Mutating a minibinder against a transposase IS200-like domain

A tryptophan, followed in the same loop by a proline and a phenylalanine, marks the binding site on the target, a transposase IS200-like domain-containing protein. Nearby, a helix presents an aspartate, a leucine and an arginine.

Target sequence: MSRYRRMYVPGGTYFFTVNLAERGSDLLLREINLLRSAYAAAIKEHPVRCEAMVILPDHLHAVWTLPSDDADFSIRWQKIKTAFSKNCPSVGSPNESKRRKGERGIWQRRFWEHCIRDQADFAAHVDYCHWNPVKHGFVERPEDWPFSTMQRRVGETHA

Starting minibinder, 82 residues: MRRVLRRILRYARRVIRRILRRSGGYIVRAIIVQLRIYPNPDNPGTYIIYLNIVLIKRDKRTGKIKVRVWVYLFDEPAEDLI

Modelled complex:
Amino acid sequence: MSRYRRMYVPGGTYFFTVNLAERGSDLLLREINLLRSAYAAAIKEHPVRCEAMVILPDHLHAVWTLPSDDADFSIRWQKIKTAFSKNCPSVGSPNESKRRKGERGIWQRRFWEHCIRDQADFAAHVDYCHWNPVKHGFVERPEDWPFSTMQRRVGETHA
Amino acid sequence: MRRVLRRILRYARRVIRRILRRSGGYIVRAIIVQLRIYPNPDNPGTYIIYLNIVLIKRDKRTGKIKVRVWVYLFDEPAEDLI
């Protein structure tokens, strides 16, 4: 994998891909409640607007808009990954040392980010998030995937 | 609401039994059942109830994880949910 340079734009909108180390894992879905708790705790400490999000069995995609004075998406993913890994004993249960710093074996070390350039770019990446479960063959329609912002309806109106 | 819940639960059990009967060749890793309830914008005074049933399974031959999702909709008056 080629090395890449991160873009840091305060108040920017970004598309992310974050992967488990084990390809073909189902861990994110098996532990979906833990992931939700880890996410909520991180966002409470480091607010961000979620424009779109989708959870697949072994990876996730998100579109975030950062606060106007903040460019630190990295701390947010660090907090999410750490909280998930720390409280996920079903994976590598004999490997207590992996739970401390730098949770090796659960997550890939790098995540991918793309700074959203304009409205067309934004719409394309939101669609990518929502259509990703269809692309993977899990469902026939984006709104059928329960682990996606696409299933939001009236009453969940913040887009 | 008790009548609606009993109907939904009966339906969910039927689906789950069918899933388990058809799971030859797979190891069932999880079955996730969710209810999501939203106001129906096309029929004020009613609610849409999503019953999401998610099967996570591993193919015994290939070891690959597969996910299947069934979504069922129930359209119910608000007074039946209270």

The starting design laid three strands across this site, reaching from the target's helical D26, L29 and R30 to its W145, P146 and F147. All structures were computed, and each change in binding reflects how a predicted interface was rated, with nothing measured. Every variant was made from, and compared with, the best design up to that point, called the template.

1. I56L with I82Q gave a predicted gain, and this variant became the template. On the second strand, the new leucine lay against target D26, L29 and R30, just as the isoleucine had. Position 82, the binder's last residue, had no lasting contact with the target in either form. Leucine may fit the helix better, but the contacts did not explain the gain, and the mutations were not separated.

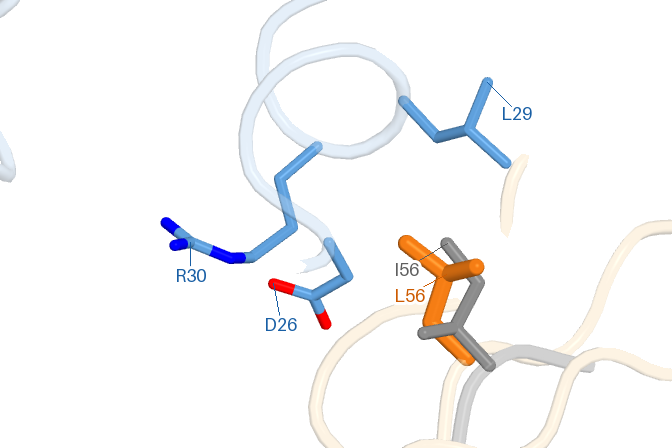
I56L beside target D26, L29 and R30, with the old side chain gray, the new one orange and target residues blue. Each close-up shows one of several predicted models, with close polar atoms joined by dashes; the text follows the consensus of the predictions, so the two can differ.

2. Y38M scored below the template and was dropped. The first-strand tyrosine had rested against target R152 and R153, whereas methionine only grazed target V154. Binder R36 picked up a contact with target Q151, evidently too little to compensate. A broad aromatic ring probably suits those long arginine side chains better than a thin, flexible methionine does.

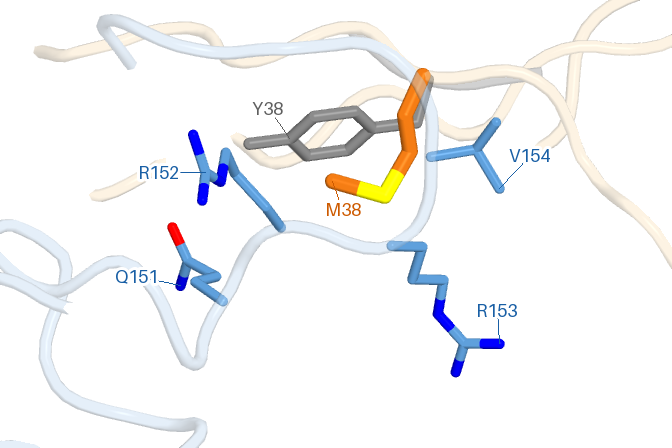
Y38M with target Q151, R152, R153 and V154.

3. N52Q with L56I sent computed binding sharply down. In the template, second-strand N52 touched target P146 and hydrogen-bonded to target Q151, while L56 met the helix. The variant could not be placed reliably on the target. Since L56I merely restored the starting residue, suspicion falls on the longer glutamine, which may have lacked room beside the proline, though it was not tested alone.

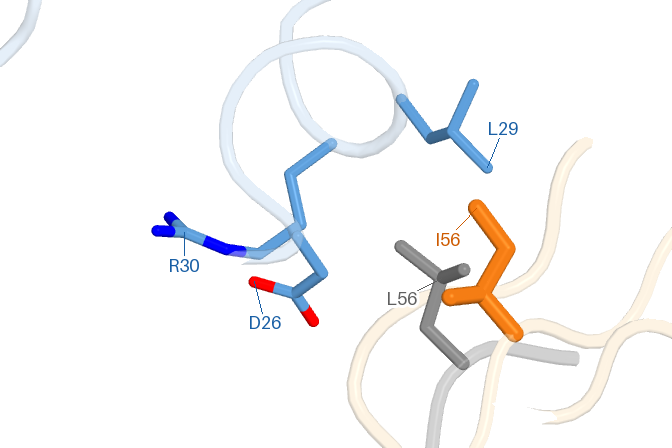
L56I with target D26, L29 and R30.

4. I65K with V67F produced a large predicted loss. On the third strand, I65 had contacted target D26, and V67 had sat against target F138 and W145. No dependable binding mode remained. Phenylalanine may have crowded the target's aromatic rings, or lysine may have replaced the isoleucine's packing poorly despite the nearby acid.

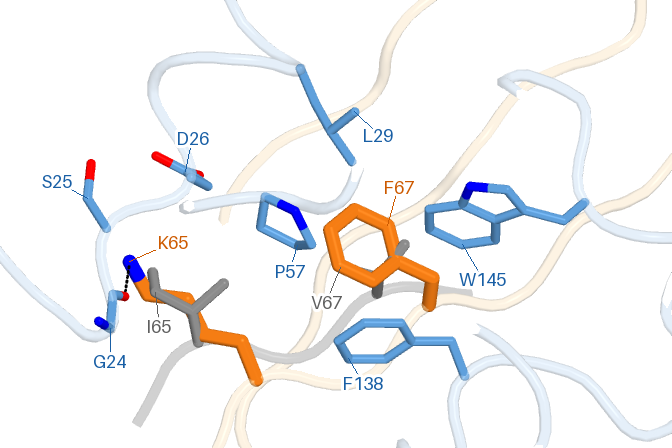
V67F and I65K among target G24, S25, D26, L29, P57, F138 and W145.

5. L35I left computed binding essentially unchanged, so the template kept its leucine. Neither side chain made a persistent target contact from this first-strand position. Side chains alternate between the faces of a strand, and with binder Q34 and R36 turned toward the target, this one probably pointed away.

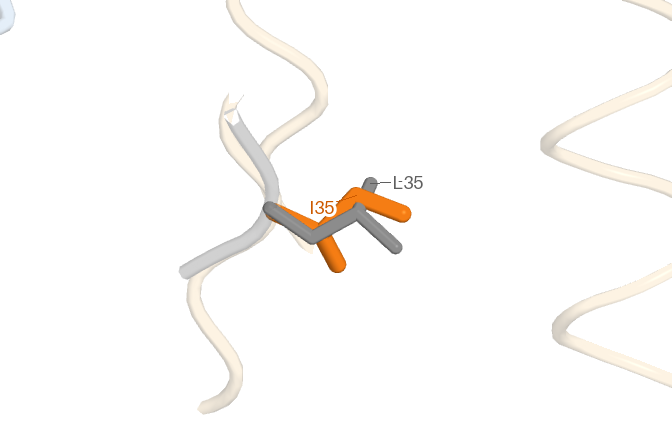
L35I, with no target residue near enough to be drawn.

6. L56D scored far below the template. Where leucine had covered target D26, L29 and R30, aspartate left the binder without a well-defined placement. It offers little nonpolar surface to target L29 and would bring a negative charge close to target D26, costs that any attraction to target R30 apparently could not repay.

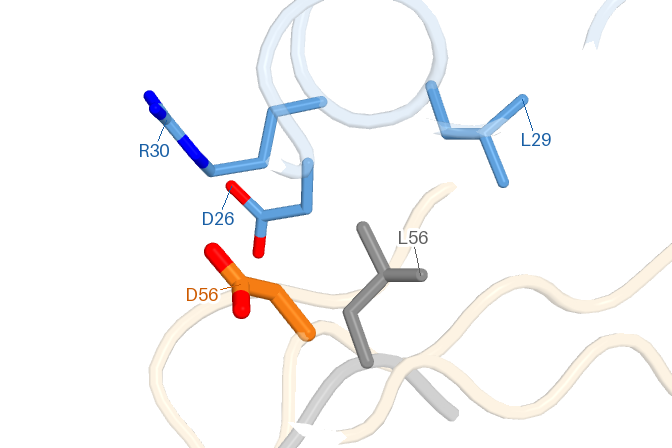
L56D laid onto the earlier design's pose, with target D26, L29 and R30.

7. For Q34E with V54L, the predicted effect was strongly negative. First-strand Q34 had only brushed target R36, P146, F147 and Q151, while second-strand V54 pressed against target F147. The modelled complex was too uncertain to yield new contacts. Either a bulkier residue against the ring or a charge beside that nonpolar patch could have been responsible.

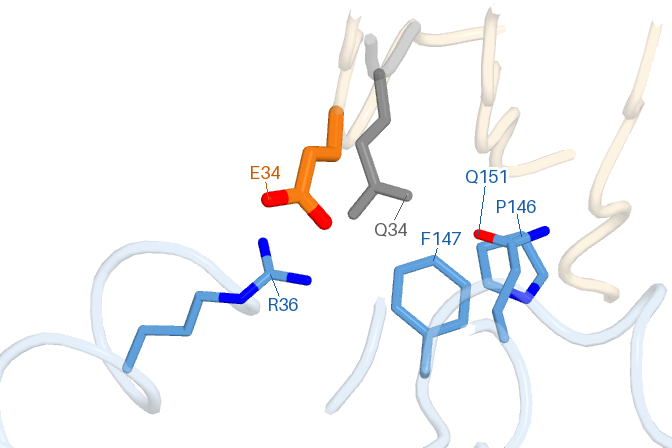
Q34E superimposed on the earlier design's pose, with target R36, P146, F147 and Q151.

8. I65L with L73R raised computed binding, and both mutations were carried forward. L65 kept the contact with target D26 and also reached target P57. Further along the third strand, position 73 had no consistent partner in the target before or after. Binder R58 gained a hydrogen bond to the backbone of target G24, while binder R29 lost its packing against target D26 but kept the salt bridge. The leucine's wider reach is a plausible cause, although the paired change leaves the credit unassigned.

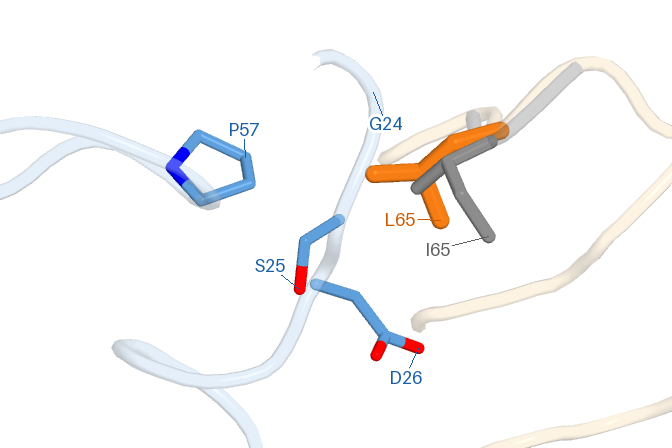
I65L with target G24, S25, D26 and P57.

9. The R29K variant was expected to be a weaker binder. The first-strand arginine had formed a salt bridge with target D26, despite lying near the positive target R30, whereas lysine made only glancing contact with either. Because the charge was preserved, arginine's longer reach and forked hydrogen-bonding tip probably mattered.

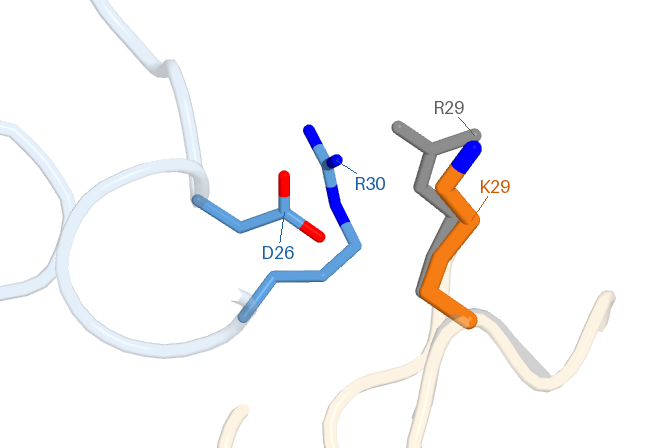
R29K beside target D26 and R30.

10. R29K with I32L brought a predicted loss. Lysine again only skimmed target D26. On the same strand, binder I32 had spanned target L29 and F147, but leucine kept only L29, and binder V54 came away from target P146. R29K had already scored below the template by itself, so the leucine's share is unclear.

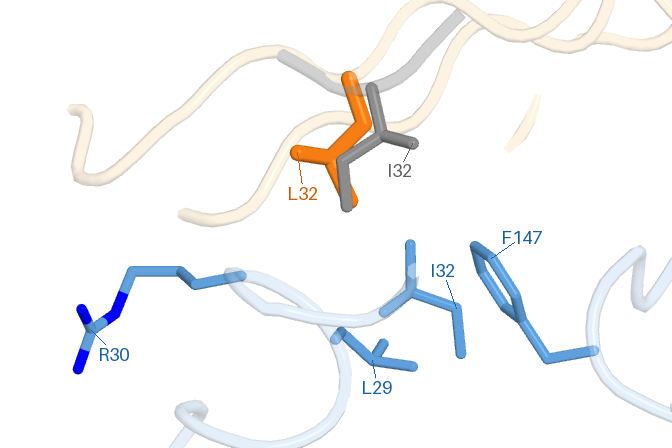
Binder mutation I32L with target L29, R30, I32 and F147.

11. With I32F, computed binding fell steeply. The phenylalanine retained target L29 and met the target's own I32, but gave up target F147. Like the leucine before it, it failed to bridge helix and loop, which suggests that isoleucine's compact, beta-branched shape fitted this space better than a large ring.

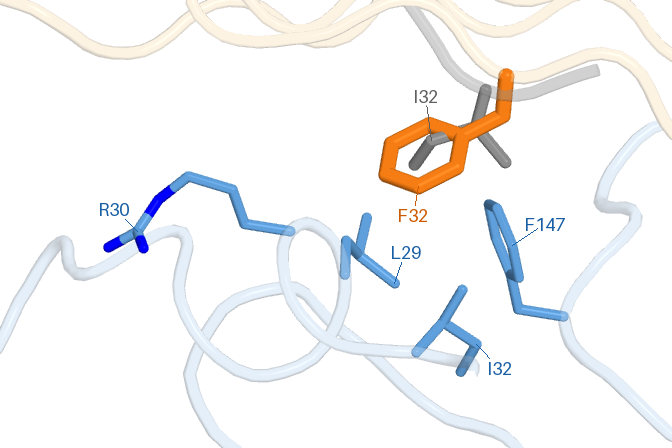
Binder mutation I32F with target L29, R30, I32 and F147.

12. V69E had a negative predicted effect. The third-strand valine had nestled against target V139, W145 and P146. Glutamate kept only the proline and hydrogen-bonded to target Q151, and the binder shifted. Binder R29 and A30 now leaned on target R30, and binder I32 traded target L29 for target I32. Binder R36 lost its hydrogen bond to the backbone of target P146, and binder Y38 left target R152. A carboxylate was probably unwelcome on so nonpolar a patch.

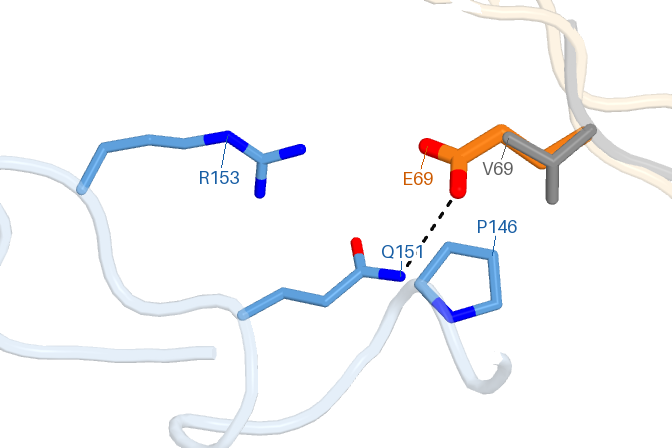
V69E, with the old binder laid onto the new pose, beside target P146, Q151 and R153.

13. The variant carrying V69F and V71R was expected to be a much weaker binder. The valines had covered the target's V139, W145 and P146, and its D144, respectively, and without them no convincing arrangement emerged. Arginine might have paired with that aspartate, but both replacements added considerable bulk, and either could have held the third strand off the surface.

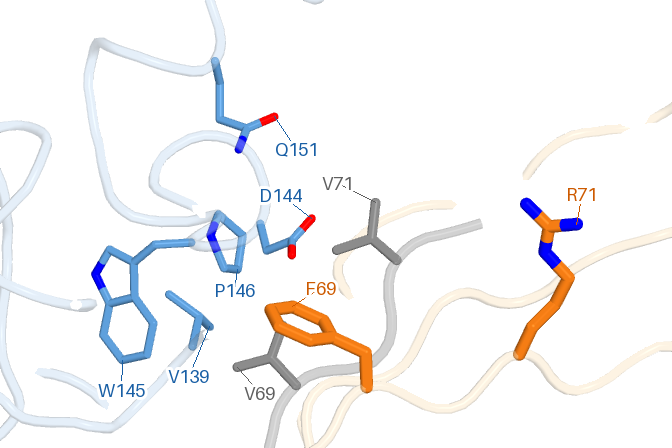
V69F and V71R with target V139, D144, W145, P146 and Q151.

14. R29H lowered computed binding. Histidine hydrogen-bonded to target D26 and lay against target R30, but the arginine's salt bridge was gone. Histidine is shorter and mostly neutral, so this result, together with the lysine variant, suggests that the position needs both charge and reach.

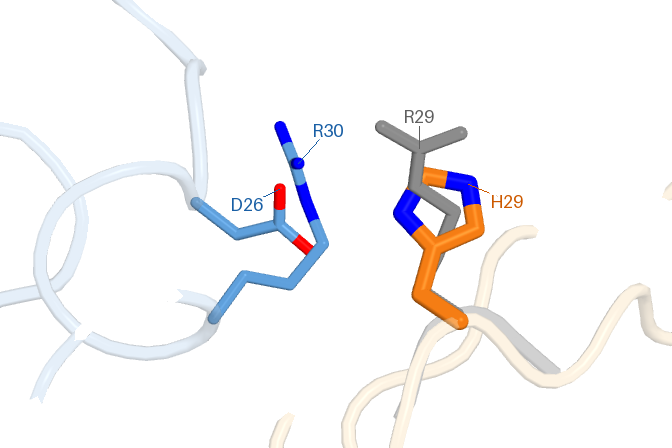
R29H beside target D26 and R30.

15. V33P scored above the template and was kept. Neither valine nor proline engaged the target steadily, but their first-strand neighbours rearranged. Binder Q34 hydrogen-bonded to target R36 and settled against target F147, while binder I32 let go of that ring. Proline often disrupts strands, yet here its constrained backbone may have steered Q34 into the site.

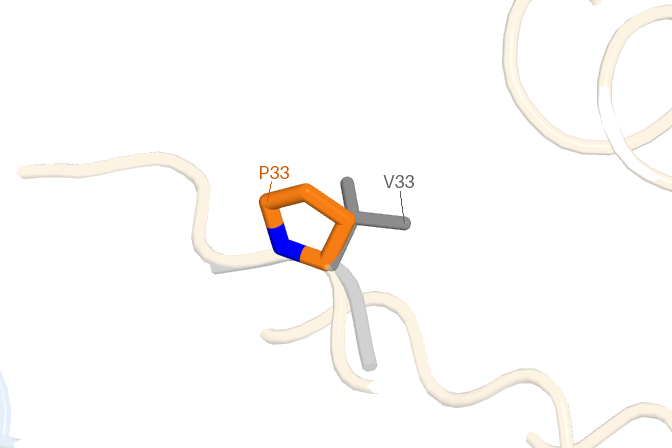
V33P, with no target residue close enough to appear.

16. N52G yielded a predicted gain and entered the template. Glycine gave up the asparagine's contact with target P146 and its hydrogen bond to target Q151. Binder Y50, on the same strand, now lay against target D144 and P146 and hydrogen-bonded to the D144 backbone. Meanwhile binder Y38 lost target R152, and binder V69 lost target P146. Removing the side chain probably made room for the tyrosine, a reading consistent with the large predicted loss in the variant containing the longer Q52.

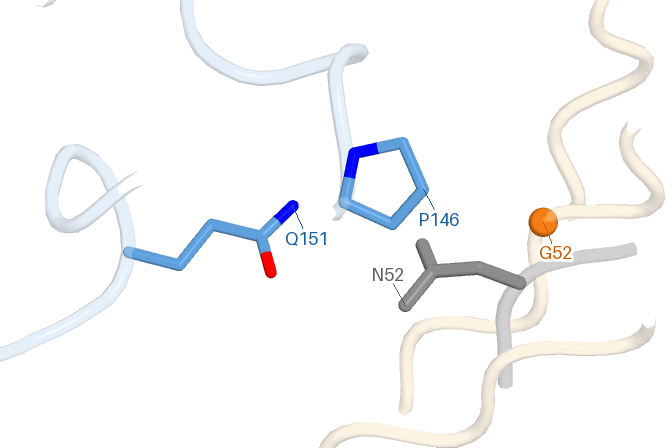
N52G with target P146 and Q151.

This last variant was the best overall and scored far above the start, carrying V33P, N52G, I56L, I65L, L73R and I82Q.

Final sequence: MRRVLRRILRYARRVIRRILRRSGGYIVRAIIPQLRIYPNPDNPGTYIIYLGIVLLKRDKRTGKLKVRVWVYRFDEPAEDLQ

Its interface was predicted with confidence. Binder R73, without a regular partner when introduced, now formed a salt bridge with target D144 and a hydrogen bond to the backbone of target E143, though it lay near the like-charged target R141.

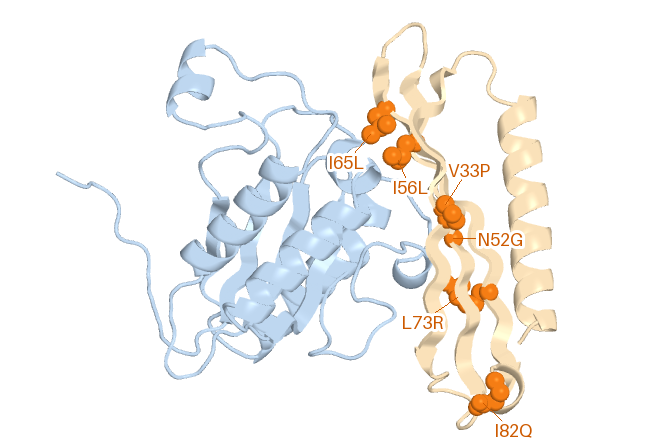
The whole final complex, with the target pale blue, the binder pale orange and side chains that differ from the start as orange spheres.

Against this target, the predictions favor a sheet with a closely fitted aliphatic centre. On the binder, that means leucines at 56 and 65 around target D26, isoleucine at 32 against target L29, and valines at 54, 67 and 69 over the target's F138, V139, W145, P146 and F147. Around that centre they favor arginine at 29 to pair with target D26, glutamine at 34 to hydrogen-bond with target R36, and tyrosines at 38 and 50, with glycine at 52 apparently leaving room for the latter. Binder arginines at 36, 58 and 73 add hydrogen bonds to the target backbone. The predictions argue against acids at binder positions 56 and 69, shorter substitutes for R29, phenylalanine at 32 and methionine at 38. Larger side chains at 52, 54, 67, 69 and 71 also look risky, although that evidence comes only from paired mutations.